# Nanobody mutations at the surface of a PqqD family chaperone

The nanobody covered a surface formed by helices, an adjoining loop and nearby strand residues of the HPr-rel-A system PqqD family peptide chaperone from Nitrosomonas sp. The target sequence may represent one domain of the protein.

Target: MVEGFYPTQAHYSSFVEECWKTLNYGSLIIEEWDGEFTVFQPDAGKTHYLNEMSVQILIYIENNAPAALSTADICDYLVKKFQLQTDTAFPKQINKTLRRFDELGLVKQIS

Starting nanobody: DVQLVESGGGSVQAGGSLRLSCAASGRTSSLIPMAWFRQAPGKEREFVVAIVLSSGRASYADSVKGRFTISVDNAKDTVYLQMNSLKPEDTAVYYCAAKGEVYRLKPSEFYWGLGTQVTVSS

Co-folded model of the target and the binder:
Amino acid sequence: MVEGFYPTQAHYSSFVEECWKTLNYGSLIIEEWDGEFTVFQPDAGKTHYLNEMSVQILIYIENNAPAALSTADICDYLVKKFQLQTDTAFPKQINKTLRRFDELGLVKQIS
Amino acid sequence: DVQLVESGGGSVQAGGSLRLSCAASGRTSSLIPMAWFRQAPGKEREFVVAIVLSSGRASYADSVKGRFTISVDNAKDTVYLQMNSLKPEDTAVYYCAAKGEVYRLKPSEFYWGLGTQVTVSS
Repeated sequence: MVEGFYPTQAHYSSFVEECWKTLNYGSLIIEEWDGEFTVFQPDAGKTHYLNEMSVQILIYIENNAPAALSTADICDYLVKKFQLQTDTAFPKQINKTLRRFDELGLVKQIS
Repeated sequence: DVQLVESGGGSVQAGGSLRLSCAASGRTSSLIPMAWFRQAPGKEREFVVAIVLSSGRASYADSVKGRFTISVDNAKDTVYLQMNSLKPEDTAVYYCAAKGEVYRLKPSEFYWGLGTQVTVSS
């Protein structure tokens, strides 16, 4: 078992305060196929293949609208929902996913 | 099947303070964000503040930042809105709102309270 601790004052804490909102969530078409997901963006004409954790990020951000969620909020939710044991790399991995979602037009960073 | 009941509204002079309460009942164990909105006569309902219940992180509208503070008592399923340095522009019906946990692929919709009137005279 890895005893993970990431202090809020570490160098990574600045990116964990970056805040996110979904883009055009209501237009997305999300389908499950044996525990994995496709997400179709009609506006972009693109389909993305996502695991459940990635889809739950999108859904959680949308469910908290109009409040924006920080990367830290999203990490806390995922740890609880999936009963994860994480290390100090986890918030960076989630932030990397959020930045990819931003590039794809699924979310936007608002602070 | 969540019900929200606001209280604490009233009349106050500019510069004064009020504290609103919102008590949640019903299936409250899965509520995730709670929020306050307000609606002045002839205007659309506007966002005031929301709190993520699991982390306590709050997001404030710019017009109230620094003057209003949201807090939560999870044991009582109650959120509070402390409103300081009130201005006539804060006059509105204040509504409590909450969302439940997401179902698998679908975000939940807001549950709304009936509202409480806040009047700030100059």

All structures were modelled, and every statement about binding rests on predicted interface quality, untested by experiment. Residues are numbered sequentially along each chain, without an antibody numbering scheme. Every mutation was made in the binder, and each trial was compared with the reference, the best design up to that point.

## Trial 1: Arg57Tyr, Arg104Tyr and Pro107Thr

This variant ranked far worse than the starting design and could not be docked reliably. Arg57 (CDR2) had formed a salt bridge with target Asp73, and Arg104 (CDR3) one with Glu32, while Pro107 (CDR3) had rested against target Tyr25, Glu62 and Asn63. Tyrosine cannot form salt bridges, but the three effects were not separable.

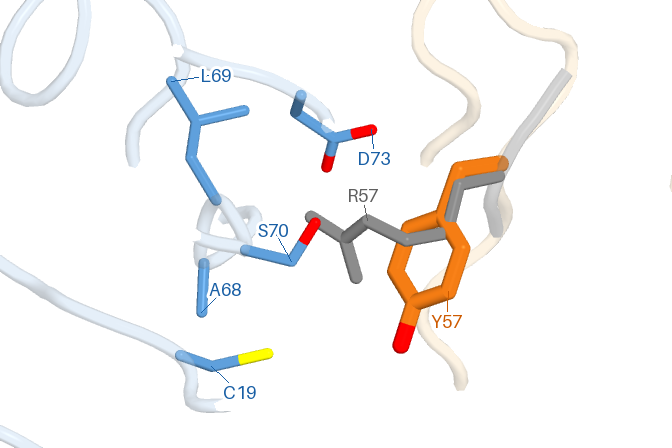
Arg57Tyr laid onto the earlier pose near target Cys19, Ser70 and Asp73, with the old side chain gray, the new one orange and target residues blue. Each close-up shows one of several predicted models, with close polar atoms joined by dashes; a bond that most other predictions lack is treated as absent in the text.

## Trial 2: Ser59Leu and Leu105Tyr

Predicted binding was essentially unchanged, and the reference was kept. Tyr105 (CDR3) preserved leucine's backbone hydrogen bond to target Tyr25 and its packing with Ile30 and Phe37, and also reached Val55 and Ile59. Leu59 (CDR2) gave up serine's contact with target Ala67, and binder Lys99 and Pro107 lost contacts with target Asn63. Gains and losses may have cancelled.

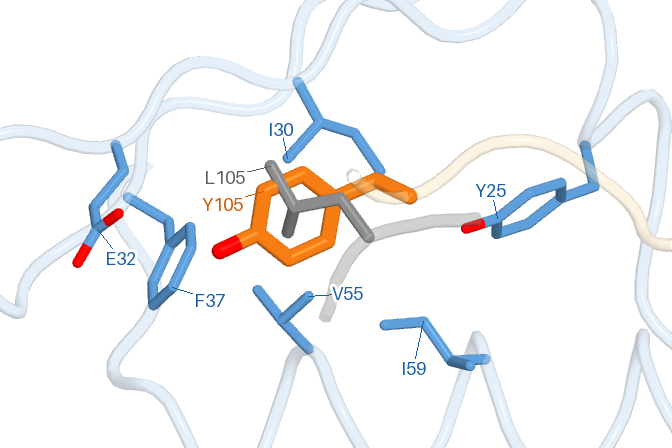
Leu105Tyr among target Tyr25, Ile30, Phe37, Val55 and Ile59.

## Trial 3: Ser55Tyr, Lys99Ser and Phe110Ile

Computed binding fell sharply, leaving the placement uncertain. Ser55 (CDR2) had hydrogen-bonded to target Asp73, and Lys99 (CDR3) to the backbone of Asn63, whereas Phe110 (CDR3) had only grazed Ala65 and Pro66. A bulky ring or a shortened side chain could have broken either bond.

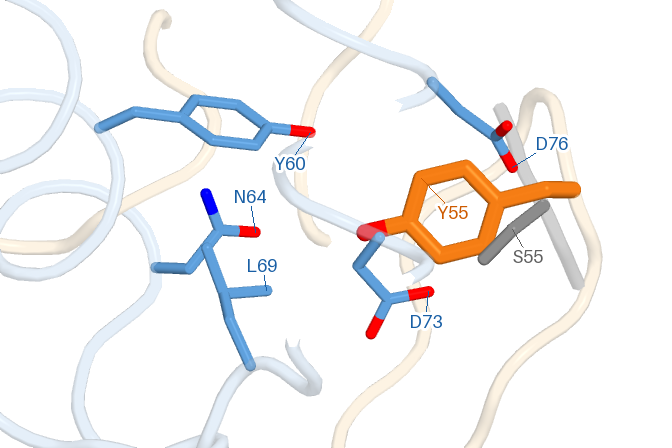
Ser55Tyr laid onto the earlier pose near target Tyr60, Leu69 and Asp73.

## Trial 4: Pro33Phe

The mutant was predicted to bind worse, and no dependable model of the complex emerged. Pro33 (CDR1) had lain against target Asn64. An aromatic ring was probably too large for that space.

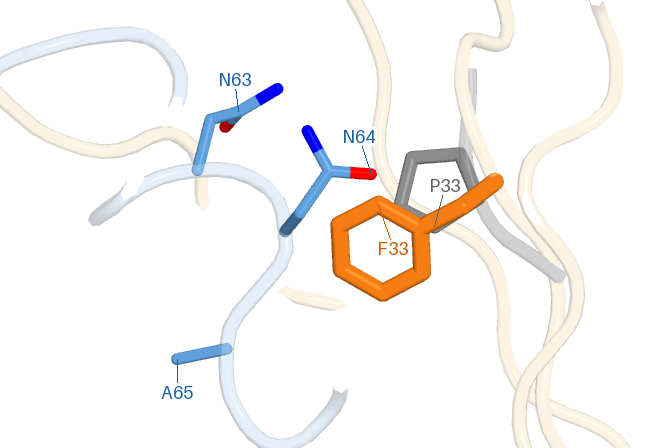
Pro33Phe laid onto the earlier pose beside target Asn63, Asn64 and Ala65.

## Trial 5: Ser59Gly and Leu105Val

The pair ranked worse, with an uncertain binding mode. Glycine removed the side chain that had met target Ala67, and valine shortened the one that had reached Ile30 and Phe37. Lost packing at either site was a plausible cause.

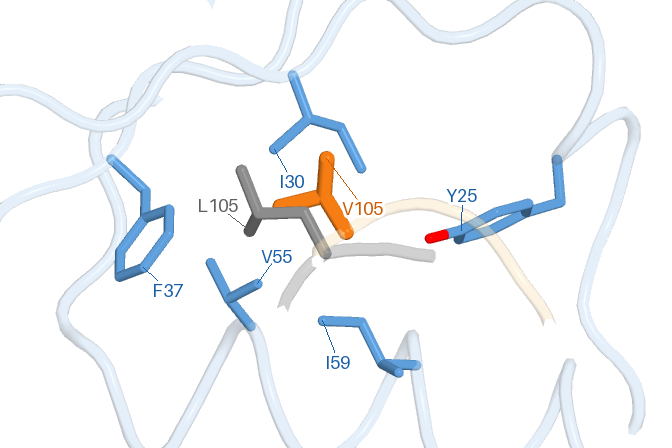
Leu105Val near target Tyr25, Ile30 and Phe37.

## Trial 6: Ser108Gln

Computed binding stayed about level, so the mutation was not kept. Ser108 (CDR3) had hydrogen-bonded to target Asn63 through both backbone and side chain. Glutamine retained only the backbone bond, suggesting that the hydroxyl contributed little.

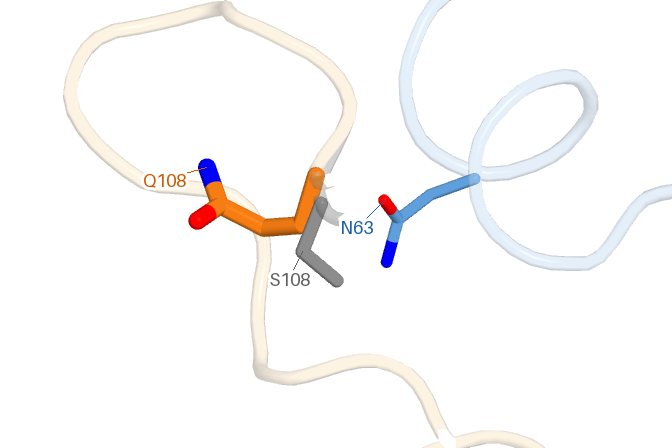
Ser108Gln beside target Asn63.

## Trial 7: Ile32Arg and Leu105Ile

Predicted binding was weaker, and the complex was poorly defined. Arginine put a charge where Ile32 (CDR1) had leaned on target Tyr60. Isoleucine kept position 105 hydrophobic but branched nearer the backbone, which might have altered the fit against target Ile30 and Phe37. Neither mutation was tested alone.

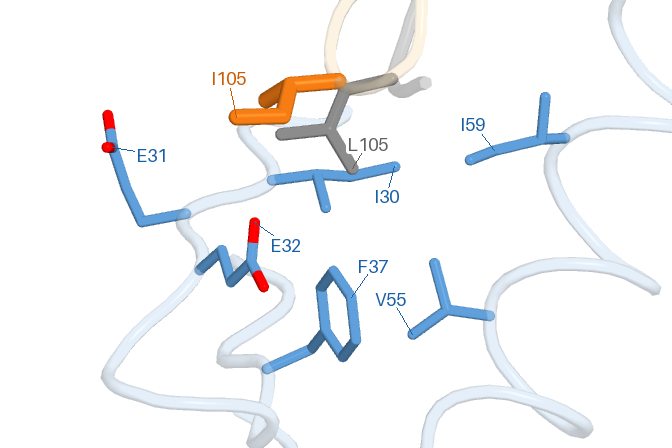
Leu105Ile near target Ile30, Phe37, Val55 and Ile59.

## Trial 8: Pro107Asn

This single mutation ranked far worse and gave no reliable pose. Proline had fitted against target Tyr25, Glu62 and Asn63. Its ring probably supplied both nonpolar packing and a constraint on CDR3, which asparagine, like the threonine of trial 1, could not reproduce.

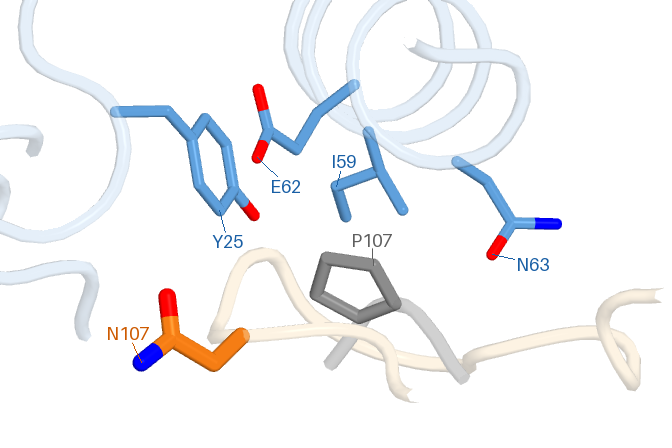
Pro107Asn laid onto the earlier pose near target Tyr25, Glu62 and Asn63.

## Trial 9: Ser54Ala

The mutant was predicted to bind better and became the reference. Ser54 (CDR2) had only brushed target Tyr60, and alanine made no consistent target contact, so the contacts at this position did not explain the gain.

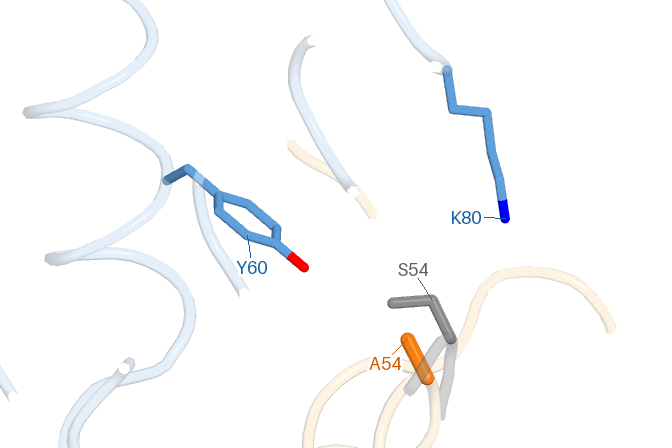
Ser54Ala near target Tyr60 and Lys80.

## Trial 10: Pro33Tyr, Val52Glu and Val102Arg

Computed binding dropped far below that of the Ser54Ala reference, with no trustworthy placement. Tyrosine again put an aromatic ring at the position facing target Asn64. Charges replaced Val52 (CDR2), which had touched target Leu69, and Val102 (CDR3), which had touched Ile59 and Asn63. Crowding or the burial of charge could have been responsible.

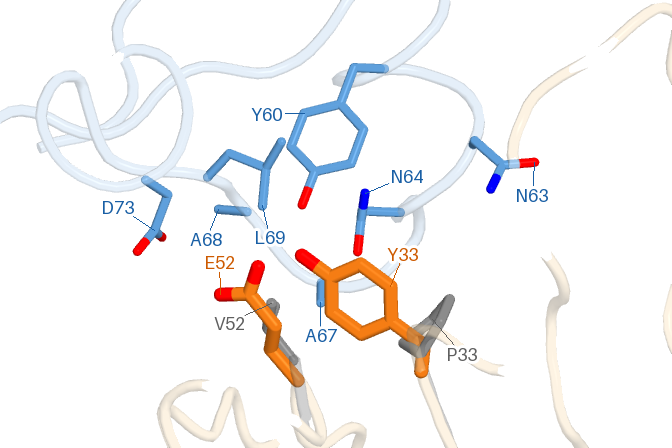
Pro33Tyr and Val52Glu laid onto the earlier pose near target Asn64, Leu69 and Asp73.

## Trial 11: Arg57Lys and Ser59Leu

This variant ranked worse and could not be positioned with confidence. In the reference, Arg57 formed salt bridges with target Glu17 and Asp73 and a hydrogen bond with Ser70, while Ser59 hydrogen-bonded to the backbone of Ala68. Lysine kept the charge but may have been unable to span several partners, and leucine had no hydroxyl to offer.

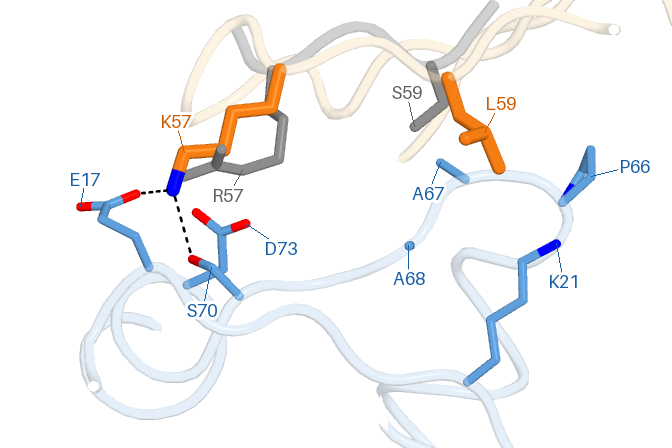
Arg57Lys and Ser59Leu near target Glu17, Ala68, Ser70 and Asp73.

## Trial 12: Ser59Ala

Predicted binding was much weaker, and the pose became uncertain. Alanine lacked only serine's hydroxyl, which pointed to the hydrogen bond with the target Ala68 backbone as important in this reference. Leucine had been tolerated in trial 2, but alongside another mutation and in a design where that bond was not seen.

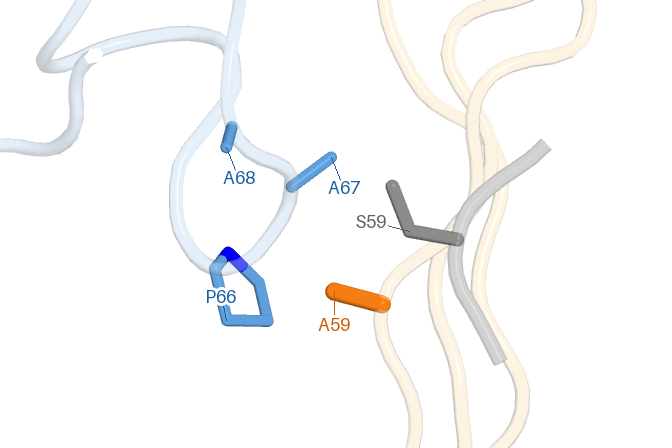
Ser59Ala beside target Pro66, Ala67 and Ala68.

## Trial 13: Pro33Val and Val102Ser

The pair ranked better and was carried forward with Ser54Ala. Val33 still met target Asn64, and Ser102 still met Ile59 and Asn63. Elsewhere, binder Lys99 gained a hydrogen bond to the target Ala65 backbone, Ile32 reached target Asn63 and Leu105 reached Val55, while binder Phe37 lost contact with target Pro66. The gain may have reflected a small resettling of the loops, attributable to neither mutation individually.

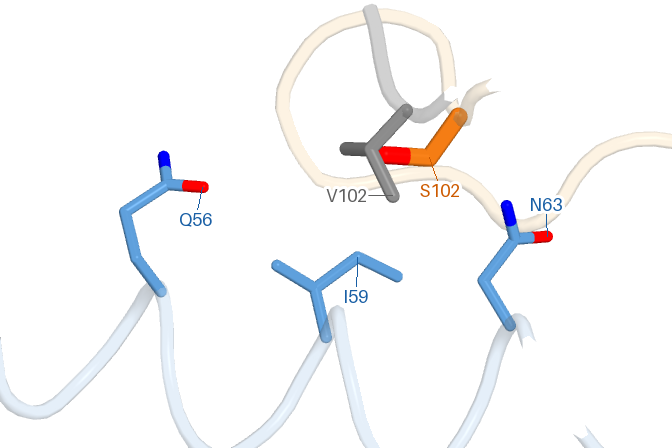
Val102Ser near target Gln56, Ile59 and Asn63.

## Trial 14: Ala50Tyr and Lys106Tyr

The variant was predicted to bind far worse and lacked a credible pose. Ala50 (CDR2) had sat against target Ala67, whereas Lys106 (CDR3) had scarcely reached Ile59. Crowding at the close alanine contact seemed the likelier cause, although it was not isolated.

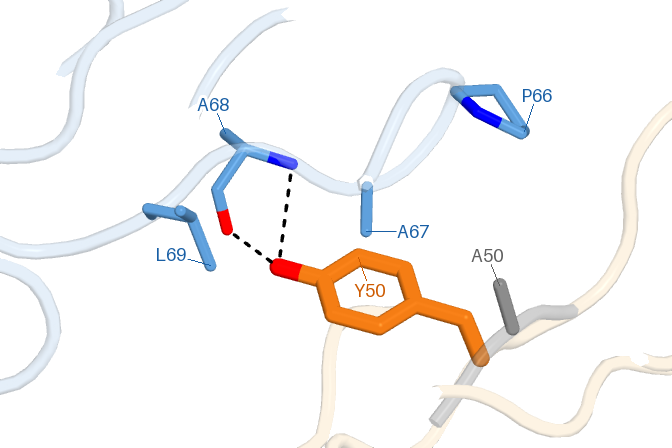
Ala50Tyr beside target Pro66, Ala67, Ala68 and Leu69.

## Trial 15: Ile32Asn, Leu105Pro and Ser108Leu

Computed binding went up, and all three mutations entered the reference. Pro105 kept the backbone hydrogen bond to target Tyr25 and the contact with Ile30, exchanging Phe37 and Val55 for Ile59. Asn32 and Leu108 touched the target only lightly, and Ser108's hydrogen bonds to target Asn63 disappeared.

Binder Ser102 lost its packing and Pro107 left target Ile59, but binder Tyr103 now lay against target Gln56 and Tyr77 and bonded to Gln56 through its backbone. A reshaped CDR3 may have accounted for the gain.

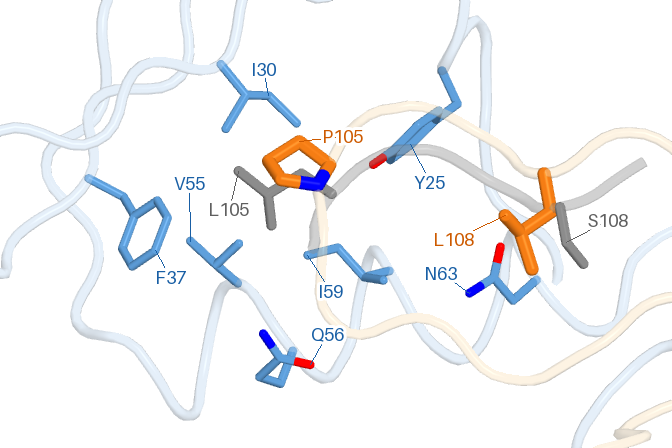
Leu105Pro and Ser108Leu near target Tyr25, Ile30, Ile59 and Asn63.

## Trial 16: Asn32Leu

The mutant ranked about the same and was not retained. Leucine packed against target Tyr60, Asn63 and Asn64, which asparagine had merely skimmed. Binder Lys99 and Glu101 gained hydrogen bonds to the target Glu62 backbone and Tyr77, respectively, but Tyr103 lost its packing with Tyr77, perhaps offsetting these additions.

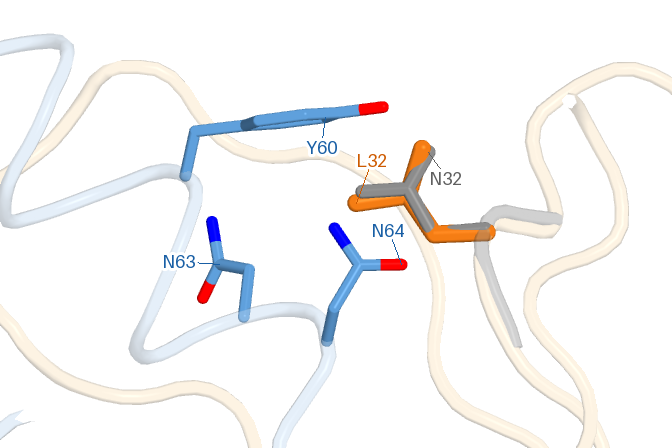
Asn32Leu beside target Tyr60, Asn63 and Asn64.

## Trial 17: Lys99Arg and Pro105Leu

Predicted binding was far weaker, and the reference stood. Arg99 kept the hydrogen bond to the target Ala65 backbone but lost lysine's packing with Asn63. Leu105 still touched target Ile30 but lost Ile59 and the backbone bond to Tyr25, and binder Tyr103 came away from target Gln56 and Tyr77. This was consistent with proline supporting the new CDR3 arrangement, although Lys99Arg could also have disturbed it.

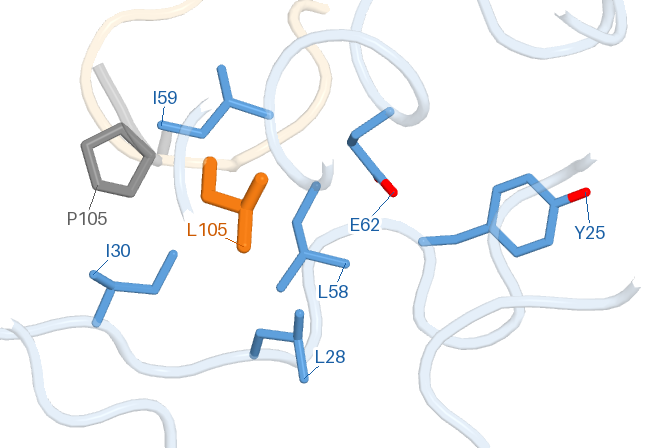
Pro105Leu near target Tyr25, Ile30 and Ile59.

## The final design

The best design came from trial 15 and carried Ile32Asn, Pro33Val, Ser54Ala, Val102Ser, Leu105Pro and Ser108Leu. It ranked far better than the starting nanobody, and its predicted interface was moderately confident.

Final nanobody: DVQLVESGGGSVQAGGSLRLSCAASGRTSSLNVMAWFRQAPGKEREFVVAIVLASGRASYADSVKGRFTISVDNAKDTVYLQMNSLKPEDTAVYYCAAKGESYRPKPLEFYWGLGTQVTVSS

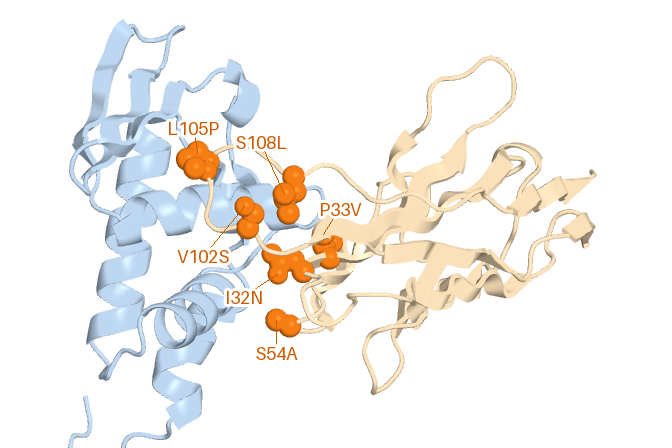
The final complex, with the target pale blue, the binder pale orange and side chains that differ from the start as orange spheres.

## What the predictions favor against this target

Along the target loop from Ala65 to Ser70, the predictions favored compact CDR2 side chains: Ala50 against Ala67, Val52 against Leu69, and Ser59 with its hydroxyl bonded to the Ala68 backbone. Binder Phe47 and Phe110 covered target Pro66. Target Asp73 was met by a small hydrogen-bond donor, Ser55, and by Arg57, which also bonded to target Ser70 and the Val16 backbone.

In CDR3, the favored arrangement placed Pro107 against target Tyr25 and Glu62, and Pro105 against Ile30 and Ile59 with its backbone bonded to Tyr25. Binder Tyr103 lay along target Gln56, Tyr77 and Lys81, and Lys99 reached across Asn63 to the Ala65 backbone. A small nonpolar residue at binder position 33 suited target Asn64, while positions 32 and 108 accepted both polar and nonpolar side chains.

The clearest mutations to avoid, each tested alone, were Pro33Phe, Ser59Ala and Pro107Asn. Combined mutations also argued, less directly, against aromatic rings at binder positions 50 and 55, charges at 32, 52 and 102, valine or isoleucine at 105, and replacement of Arg57 or Lys99 even by another basic residue.